Antibody substitutions against a CDGSH-type zinc finger protein

An arginine on one strand of the target meets the antibody's heavy-chain CDR3 loop, in a site that also offers several lysines and an exposed N-terminus. The target is an iron-binding zinc finger CDGSH type domain-containing protein, and the binder is an antibody Fv.

Target sequence: MSKVQIKVMDNGSFRVTGDVELIDADGNKFETKPTFSLCRCGQSQKMPFCDGNHKGKFDSCVRAAKILDEQ

Starting design: VH: QVQLQESGAGLVKPSETLSLTCGVAGGSISDQVWSWIRQPPGKGLEWIGEIYDSELTSYNPSLKSRVTISVDTSKSQFSLKLSSVTAADTAVYYCARLDTEISFGDPFDYWGQGTLVTVSS VL: DIQMTQSPSILSASVGDRVTITCRASQSTAKQLAWYQQKPGKAPTLVIYDADDLASGVPSRFSGTESGTEFTLTISSLQPDDFATYYCQQSWEYPYTFGQGTKLEIK

Co-folded model of the target and the binder:
């Protein structure tokens, strides 16, 4: 089984690739595709999904501290 | 540097199955989204469907009952089968890769050269 | 389904002209909109993704804009290599859909 990838985009969304269930606080599922983007900036009008509202106003570049293959 | 190449029979008889294969070179076939898109001669583009990780398929509802997309990871290939074809299925068929690296949407960043499939009696 | 409508269907222009091609979506695409260039007998190539981001290797004379459900592709100074057919494509919801195309031809 392939692992789900969640890429933390520079100045942008969480980019999800894989077979996942996205659920709300009551346990109800969102309709999703194998690829989709989650809001990281908090400003989407289509929450929880990215709508590009991060552009030009969200400054966040995150890097992993270590290679995780040994943990 | 990903390179895609369609192959298969260019002529298919009505009511038979159209079968194409896309070879993938210069990159991994695993953990990517692979798509088929077609273009009837002189007309626009139609998304046929896609596959992720050999299992998760999504098809255009207009074709869904007739389409199968599959992956052969050992050969670095993915395939399209379209059953019960008619003249309306005559088109150039493209294989393509969906970008998952730089976009928050789903554009197609690499395309094969396309192969014409003619359905004629 | 999201319908994508392009205008104009055919655009005649001269080298050096500024040209604009429009794409309208029947509903929100959440800016998940791409533009492709296609030359006769060739596969499409990606020009713009995410409504206004320039794809790698594409000349800076190409740009994209959006306002709600309206999207534009602009070429600021048309070059001979730019005569082609252009398609927009949305990827917000299945099925992914393309505009019908705009043919940009030499005047």
């Amino acid at each position: 089984m392939s692992k789900v990838q969640i890429k933390v985009m520079d100045n942008g969304s969480f980019r999800v690739t894989g077979d996942v269930e996205l659920i709300d606080a009551d346990g109800n599922k969102f309709e999703t595709k194998p690829t989709f983007s989650l809001c990281r900036c908090g400003q989407s009008q289509k929450m929880p999904f990215c709508d590009g509202n991060h552009k030009g106003k969200f400054d966040s570049c995150v890097r992993a501290a270590k290679i995780l293959d040994e943990q | 540097q990903v390179q895609l190449q369609e192959s298969g029979a260019g002529l298919v008889k009505p009511s038979e199955t159209l079968s194409l294969t896309c070879g993938v070179a210069g990159g991994s076939i695993s953990d990517q989204v692979w798509s088929w898109i077609r273009q009837p001669p002189g007309k626009g583009l139609e998304w046929i469907g896609e596959i992720y990780d050999s299992e998760l398929t999504s098809y255009n509802p207009s074709l869904k009952s007739r389409v199968t997309i599959s992956v052969d990871t050992s050969k670095s290939q993915f395939s399209l089968k379209l059953s019960s074809v008619t003249a309306a299925d005559t088109a150039v068929y493209y294989c393509a890769r969906l970008d998952t690296e730089i976009s928050f949407g789903d554009p197609f960043d690499y395309w094969g050269q396309g192969t014409l499939v003619t359905v004629s009696s | 389904d999201i319908q994508m409508t392009q205008s104009p269907s055919i655009l005649s222009a001269s080298v050096g002209d500024r040209v604009t091609i429009t794409c309208r979506a029947s509903q929100s695409t959440a800016k998940q909109l791409a533009w492709y260039q296609q030359k006769p007998g060739k596969a499409p190539t990606l020009v713009i993704y995410d409504a206004d981001d320039l794809a790698s290797g594409v000349p800076s004379r190409f740009s994209g804009t959006e306002s709600g459900t309206e999207f534009t592709l602009t070429i600021s100074s048309l070059q001979p290599d730019d005569f082609a057919t252009y398609y927009c494509q949305q990827s917000w919801e299945y099925p992914y859909t393309f505009g019908q195309g705009t043919k940009l031809e030499i005047k």

Every structure and effect described here comes from computational prediction, not measurement. Residues are numbered sequentially along each chain. Each variant is built on and compared with the template, the best design so far.

1. What follows from heavy-chain D31->G together with light-chain K31->S? The aspartate hydrogen-bonds to target S2, and the lysine rests against target D51 and G52. Result: The pair is a predicted gain and becomes the template. Glycine bonds to S2 through its backbone, serine bonds to the backbone of D51, and the heavy chain picks up contacts with target M1 and T35. Smaller side chains may let both CDR1 loops settle more comfortably, though this variant cannot separate their effects.

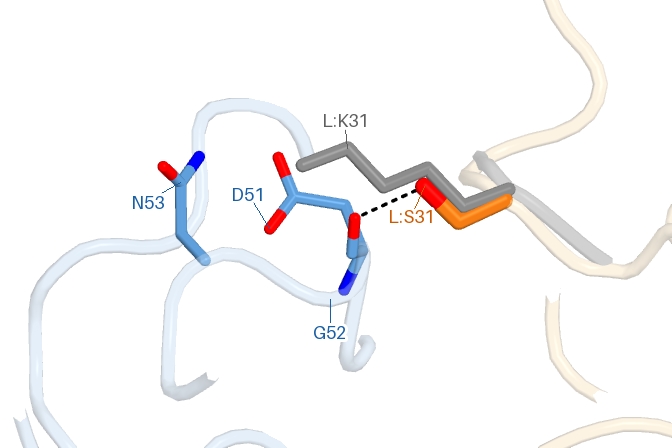
Light-chain K31->S, with the old side chain gray, the new one orange, and target D51, G52 and N53 blue. Each close-up shows one of several predicted models, with close polar atoms joined by dashes; some don't hold up in repeat predictions, and the text doesn't count them.

2. How do heavy-chain D53->N and G105->S fare together? The CDR2 aspartate touches target M1 and hydrogen-bonds to S2, while the CDR3 glycine's backbone bonds to target R15. Result: Predicted binding is about the same, and the template stays. Both new residues keep hydrogen bonds to those partners, and other contacts come and go. These modest changes may each be tolerated, or they may cancel.

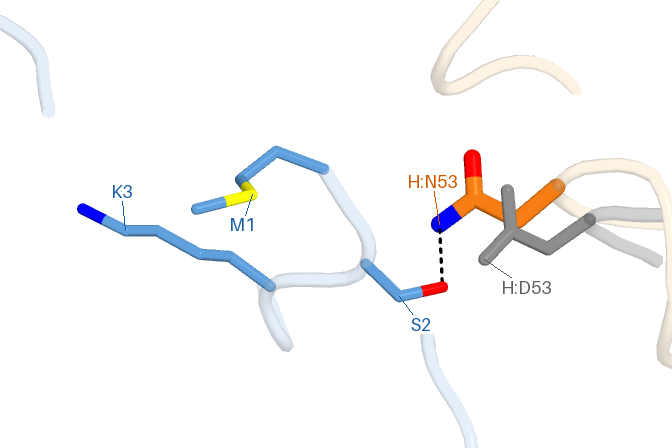
Heavy-chain D53->N beside target M1, S2 and K3.

3. What do heavy-chain D106->P and light-chain S31->D do? The aspartate forms salt bridges with target R15 and K33 and a hydrogen bond with T35; the serine bonds to the backbone of target D51. Result: This is a far poorer predicted binder, with no reliable placement on the target. Proline cannot supply those polar contacts and restricts the loop, while the new aspartate could repel D51. Either might be responsible.

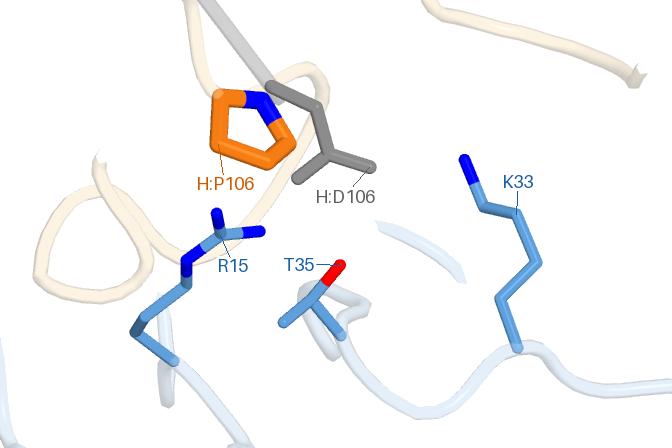
Heavy-chain D106->P laid onto the earlier design's pose, with target R15, K33 and T35.

4. What is the effect of heavy-chain F104->L? The ring lies against target C50, G52, H54 and K55, and the backbone bonds to target R15 and S37. Result: The substitution is computed to be strongly unfavorable. Leucine keeps the backbone bonds and most neighbors, trading K55 for target D51, while heavy-chain packing on target M1, S2 and T35 is lost. A flat aromatic ring probably fits this loop better than a smaller, branched side chain.

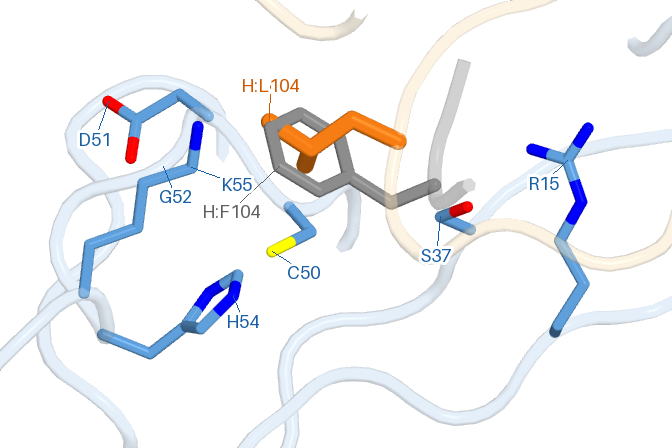
Heavy-chain F104->L among target R15, S37, C50, D51, G52, H54 and K55.

5. How does light-chain D50->G compare with the template? This CDR2 aspartate makes a backbone hydrogen bond to target K55. Result: The predicted loss is large. Glycine keeps that bond, but the heavy chain gains contacts with target M9 and S13 and loses some with S2 and K7. The aspartate may contribute through charge, complementing K55 alongside the acidic light-chain D52 and D53.

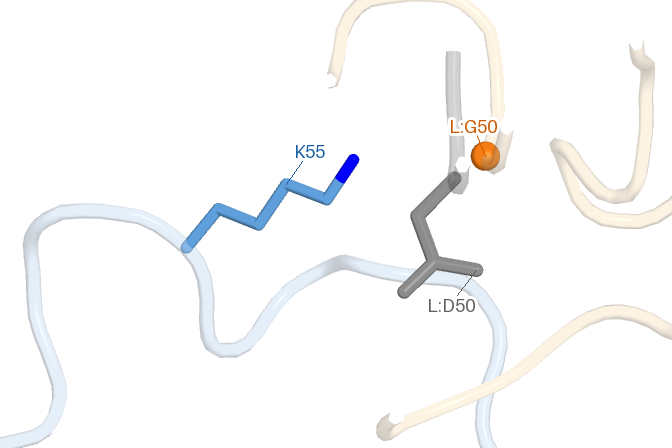
Light-chain D50->G next to target K55.

6. What happens with heavy-chain E55->R? The glutamate, in CDR2, leans against target M1. Result: The variant is a better predicted binder and becomes the template. Arginine reaches target D19 and forms a salt bridge. The likely benefit is that a negative charge near an acidic target residue gives way to a complementary one.

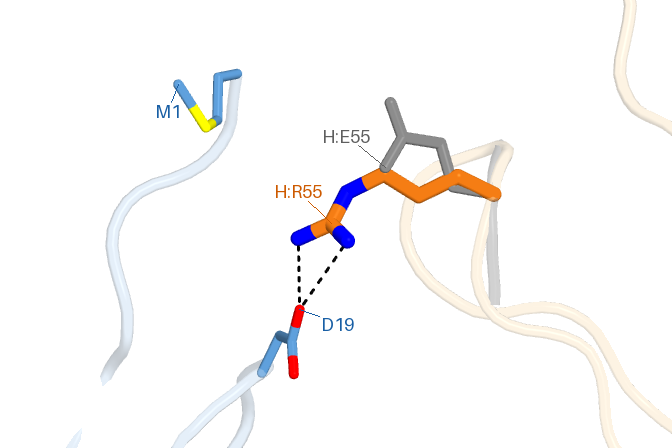
Heavy-chain E55->R with target M1 and D19.

7. What comes of light-chain D50->I with light-chain S91->T? The original residues bond through their backbones to target K55 and K33, respectively. Result: Together they are computed to be highly unfavorable. Both bonds persist, yet heavy-chain G31 and D53 lose their hydrogen bonds to target S2. Removing the charge near K55 would fit variant 5, although the threonine may also contribute.

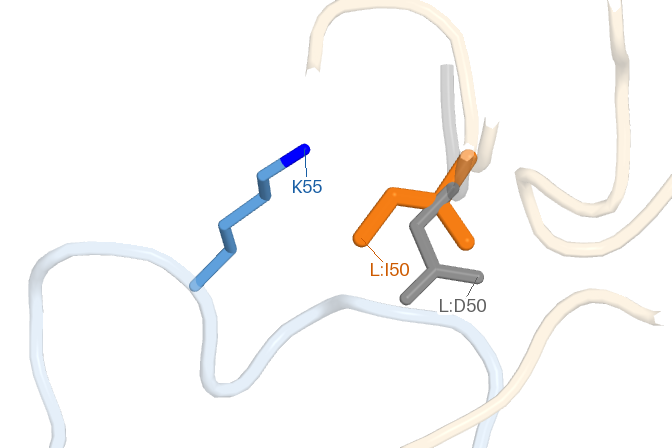
Light-chain D50->I beside target K55.

8. How does the design respond to heavy-chain Y52->R and light-chain S28->A? The tyrosine covers target G18 and P34, whereas the serine only grazes target K46. Result: A large predicted loss follows, and the complex cannot be modelled with confidence. The tyrosine change is the likelier cause, since aromatic rings stack well against proline, but it is not tested alone.

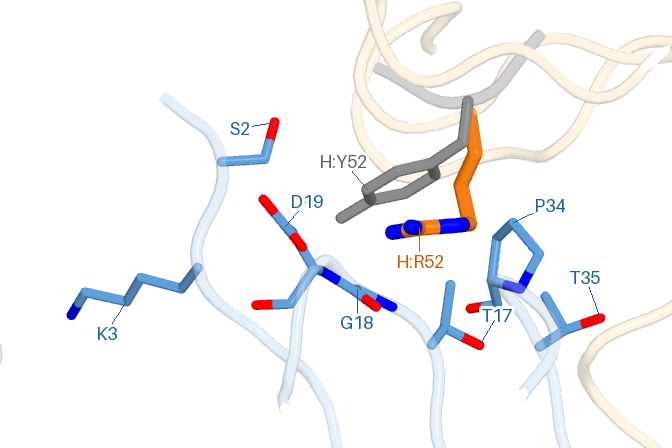
Heavy-chain Y52->R with target S2, K3, T17, G18, D19, P34 and T35.

9. What does heavy-chain F104->D do? In this template the ring still sits against target C50, G52, H54 and K55. Result: The variant is a much poorer predicted binder. Aspartate gives up that loop and hydrogen-bonds to target S13, R15 and S37 on the strands. As with leucine, the missing ring is the probable cause, and polar bonds do not appear to compensate.

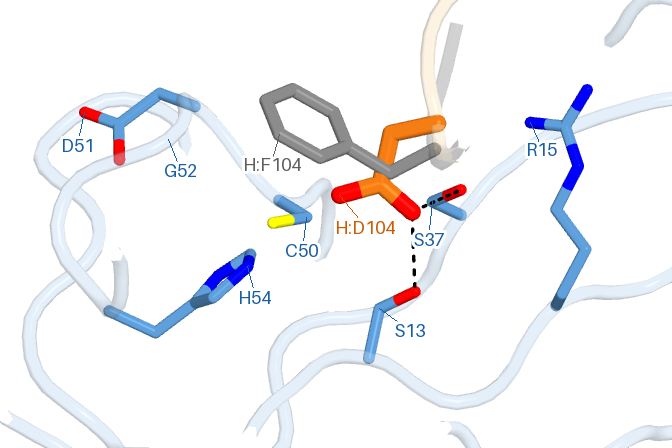
Heavy-chain F104->D among target S13, R15, S37, C50, D51, G52 and H54.

10. What follows from heavy-chain L56->A and L98->D? The CDR2 leucine contacts target D19, and the CDR3 leucine contacts target T35. Result: The combination brings a large predicted loss. Alanine only brushes target P34, and aspartate finds no lasting partner on the target. Lost nonpolar packing at either position, or the cost of partly burying a charge, could explain it.

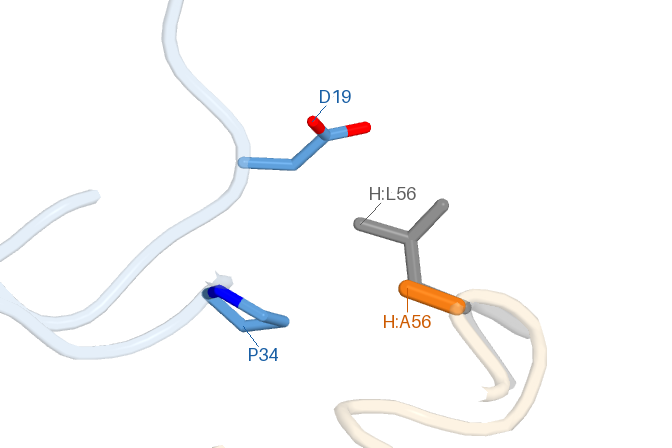
Heavy-chain L56->A near target D19 and P34.

11. How does heavy-chain G31->D, which restores the starting residue, fare? The glycine backbone hydrogen-bonds to target S2. Result: The reversal is computed to be strongly unfavorable. Aspartate holds no steady contact with the target, heavy-chain D53 loses its bond to the S2 backbone, and heavy-chain L98 leaves target T35. This isolates a benefit of glycine in the current template, perhaps because it leaves room for the target's N-terminus.

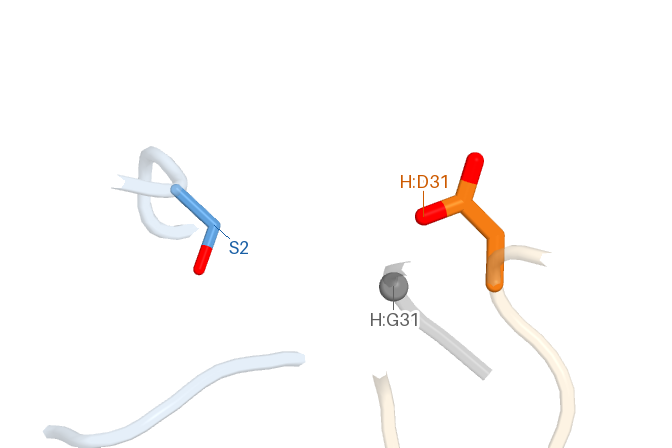
Heavy-chain G31->D beside target S2.

12. What is the effect of heavy-chain E101->W with S103->I? The glutamate makes a salt bridge and a backbone bond with target K7, and the serine's backbone bonds to target R15. Result: This is a far poorer predicted binder. Tryptophan merely rests on K7, while isoleucine touches target M9 and makes backbone bonds to S13 and S37. The added bulk may not repay the lost salt bridge and rearranged CDR3 bonds.

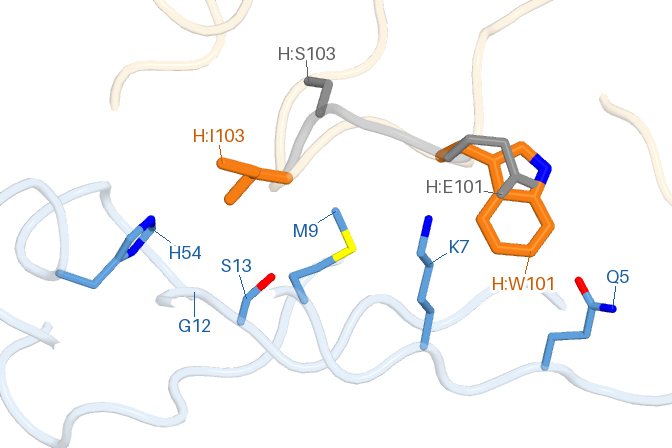
Heavy-chain E101->W and S103->I with target Q5, K7, M9, G12, S13 and H54.

13. What happens with light-chain A30->R and Y94->W? The alanine sits against target K46 and D51, and the tyrosine against target K33. Result: The predicted loss is large. The antibody docks differently, with arginine forming a salt bridge to target E31 and tryptophan lying on target P34. One or both larger side chains probably fit the original arrangement poorly, so a new salt bridge need not signal a better interface.

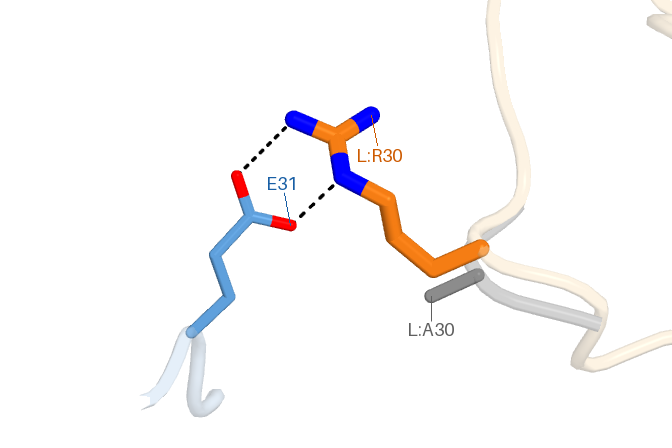
Light-chain A30->R with target E31, the old binder laid onto the new pose.

14. What does heavy-chain D53->N do by itself? The aspartate touches target S2 and hydrogen-bonds to both its side chain and its backbone. Result: It is computed to be unfavorable. Asparagine keeps only the side-chain bond, suggesting that a carboxylate holds S2 more fully. Variant 2 absorbs the same substitution without a net change, so its cost may depend on the accompanying serine or on the template.

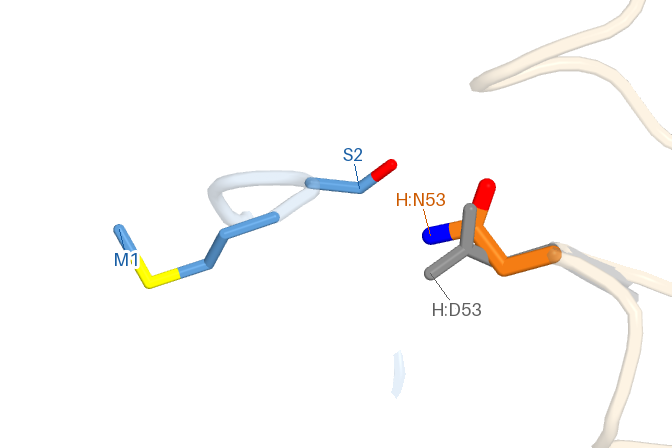
Heavy-chain D53->N next to target M1 and S2.

15. How do light-chain S28->F and Q32->D fare? Both original CDR1 residues make only glancing contacts, serine with target K46 and glutamine with target K33 and C50. Result: The pair makes a much poorer predicted binder. Phenylalanine settles against target K46 and D51, but aspartate has no stable target contact and light-chain W92 loses target F49. Disturbed tryptophan packing or an unpaired charge may outweigh the new contacts.

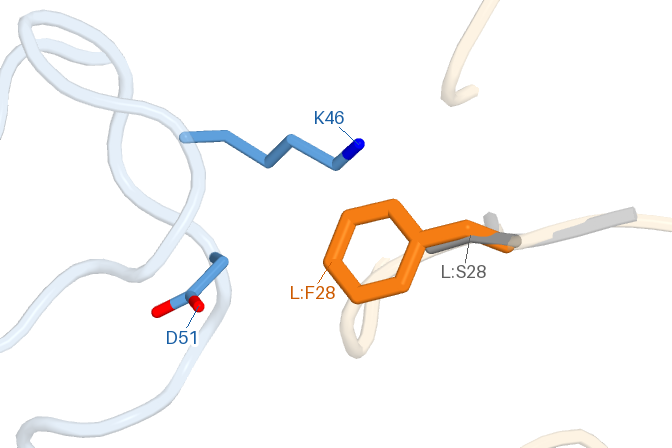
Light-chain S28->F with target K46 and D51.

16. What comes of light-chain D50->L alone? The aspartate's direct contact remains its backbone bond to target K55. Result: There is a large predicted loss. The bond survives, while heavy-chain contacts with target S2 fall away. Glycine, isoleucine and leucine variants all fare badly despite differing in size, which points to the missing charge, though the local contacts do not establish this.

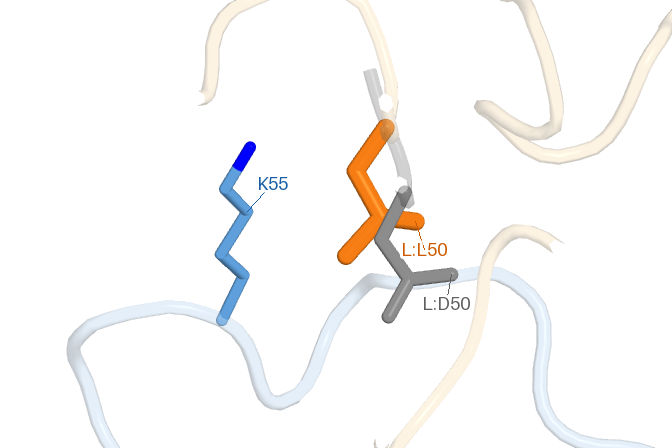
Light-chain D50->L near target K55.

17. What follows from heavy-chain L98->I with D106->N? The leucine touches target T35; the aspartate bonds to T35 and forms salt bridges with target R15 and K33. Result: The pair is computed to be favorable and becomes the template. Isoleucine only skims R15 and T35, and asparagine hydrogen-bonds to R15 and the T35 backbone. Heavy-chain V33 and T100 now pack against T35, while light-chain S91 and Y96 lose bonds to K33. A closer fit around T35 may outweigh the lost salt bridges, but neither substitution can be credited alone.

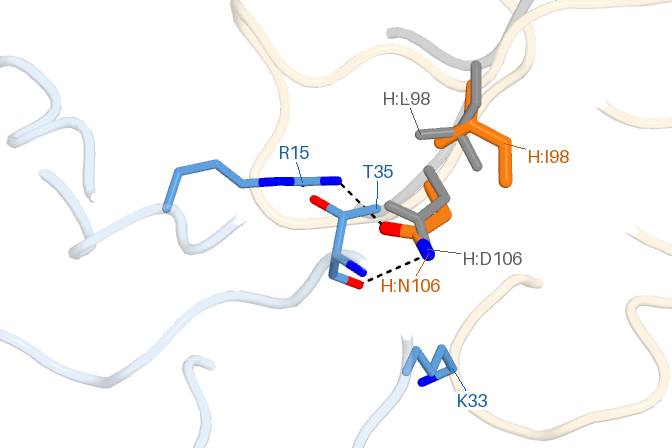
Heavy-chain L98->I and D106->N with target R15, K33 and T35.

Variant 17 is the best overall and a far better predicted binder than the start. It carries heavy-chain D31->G, E55->R, L98->I and D106->N, plus light-chain K31->S.

Final design: VH: QVQLQESGAGLVKPSETLSLTCGVAGGSISGQVWSWIRQPPGKGLEWIGEIYDSRLTSYNPSLKSRVTISVDTSKSQFSLKLSSVTAADTAVYYCARIDTEISFGNPFDYWGQGTLVTVSS VL: DIQMTQSPSILSASVGDRVTITCRASQSTASQLAWYQQKPGKAPTLVIYDADDLASGVPSRFSGTESGTEFTLTISSLQPDDFATYYCQQSWEYPYTFGQGTKLEIK

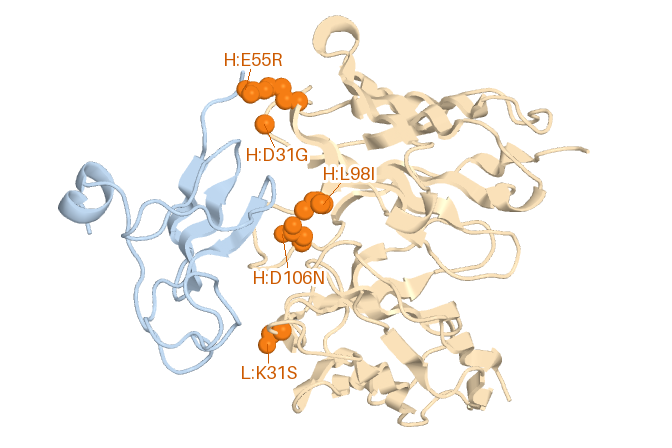
The final complex, with the target pale blue, the binder pale orange, and side chains that differ from the start as orange spheres.

Against this target, the predictions favor an aromatic ring at heavy-chain 104 for the target loop from C50 to H54, glycine at heavy-chain 31 and aspartate at heavy-chain 53 for target S2, a positive charge at heavy-chain 55 for target D19, and aspartate at light-chain 50 near target K55. Single substitutions support each of these preferences.

Paired substitutions suggest, less firmly, keeping heavy-chain Y52 and L56 around target P34, heavy-chain E101 opposite target K7, and small residues at light-chain 30 and 31 beside target D51. Near target R15 and T35, they favor a nonpolar residue at heavy-chain 98 with a hydrogen-bonding one at heavy-chain 106, which need not be charged. The changes to avoid, by these predictions, are removing the heavy-chain interface rings, stripping charge from light-chain CDR2, and adding bulk at the expense of existing contacts.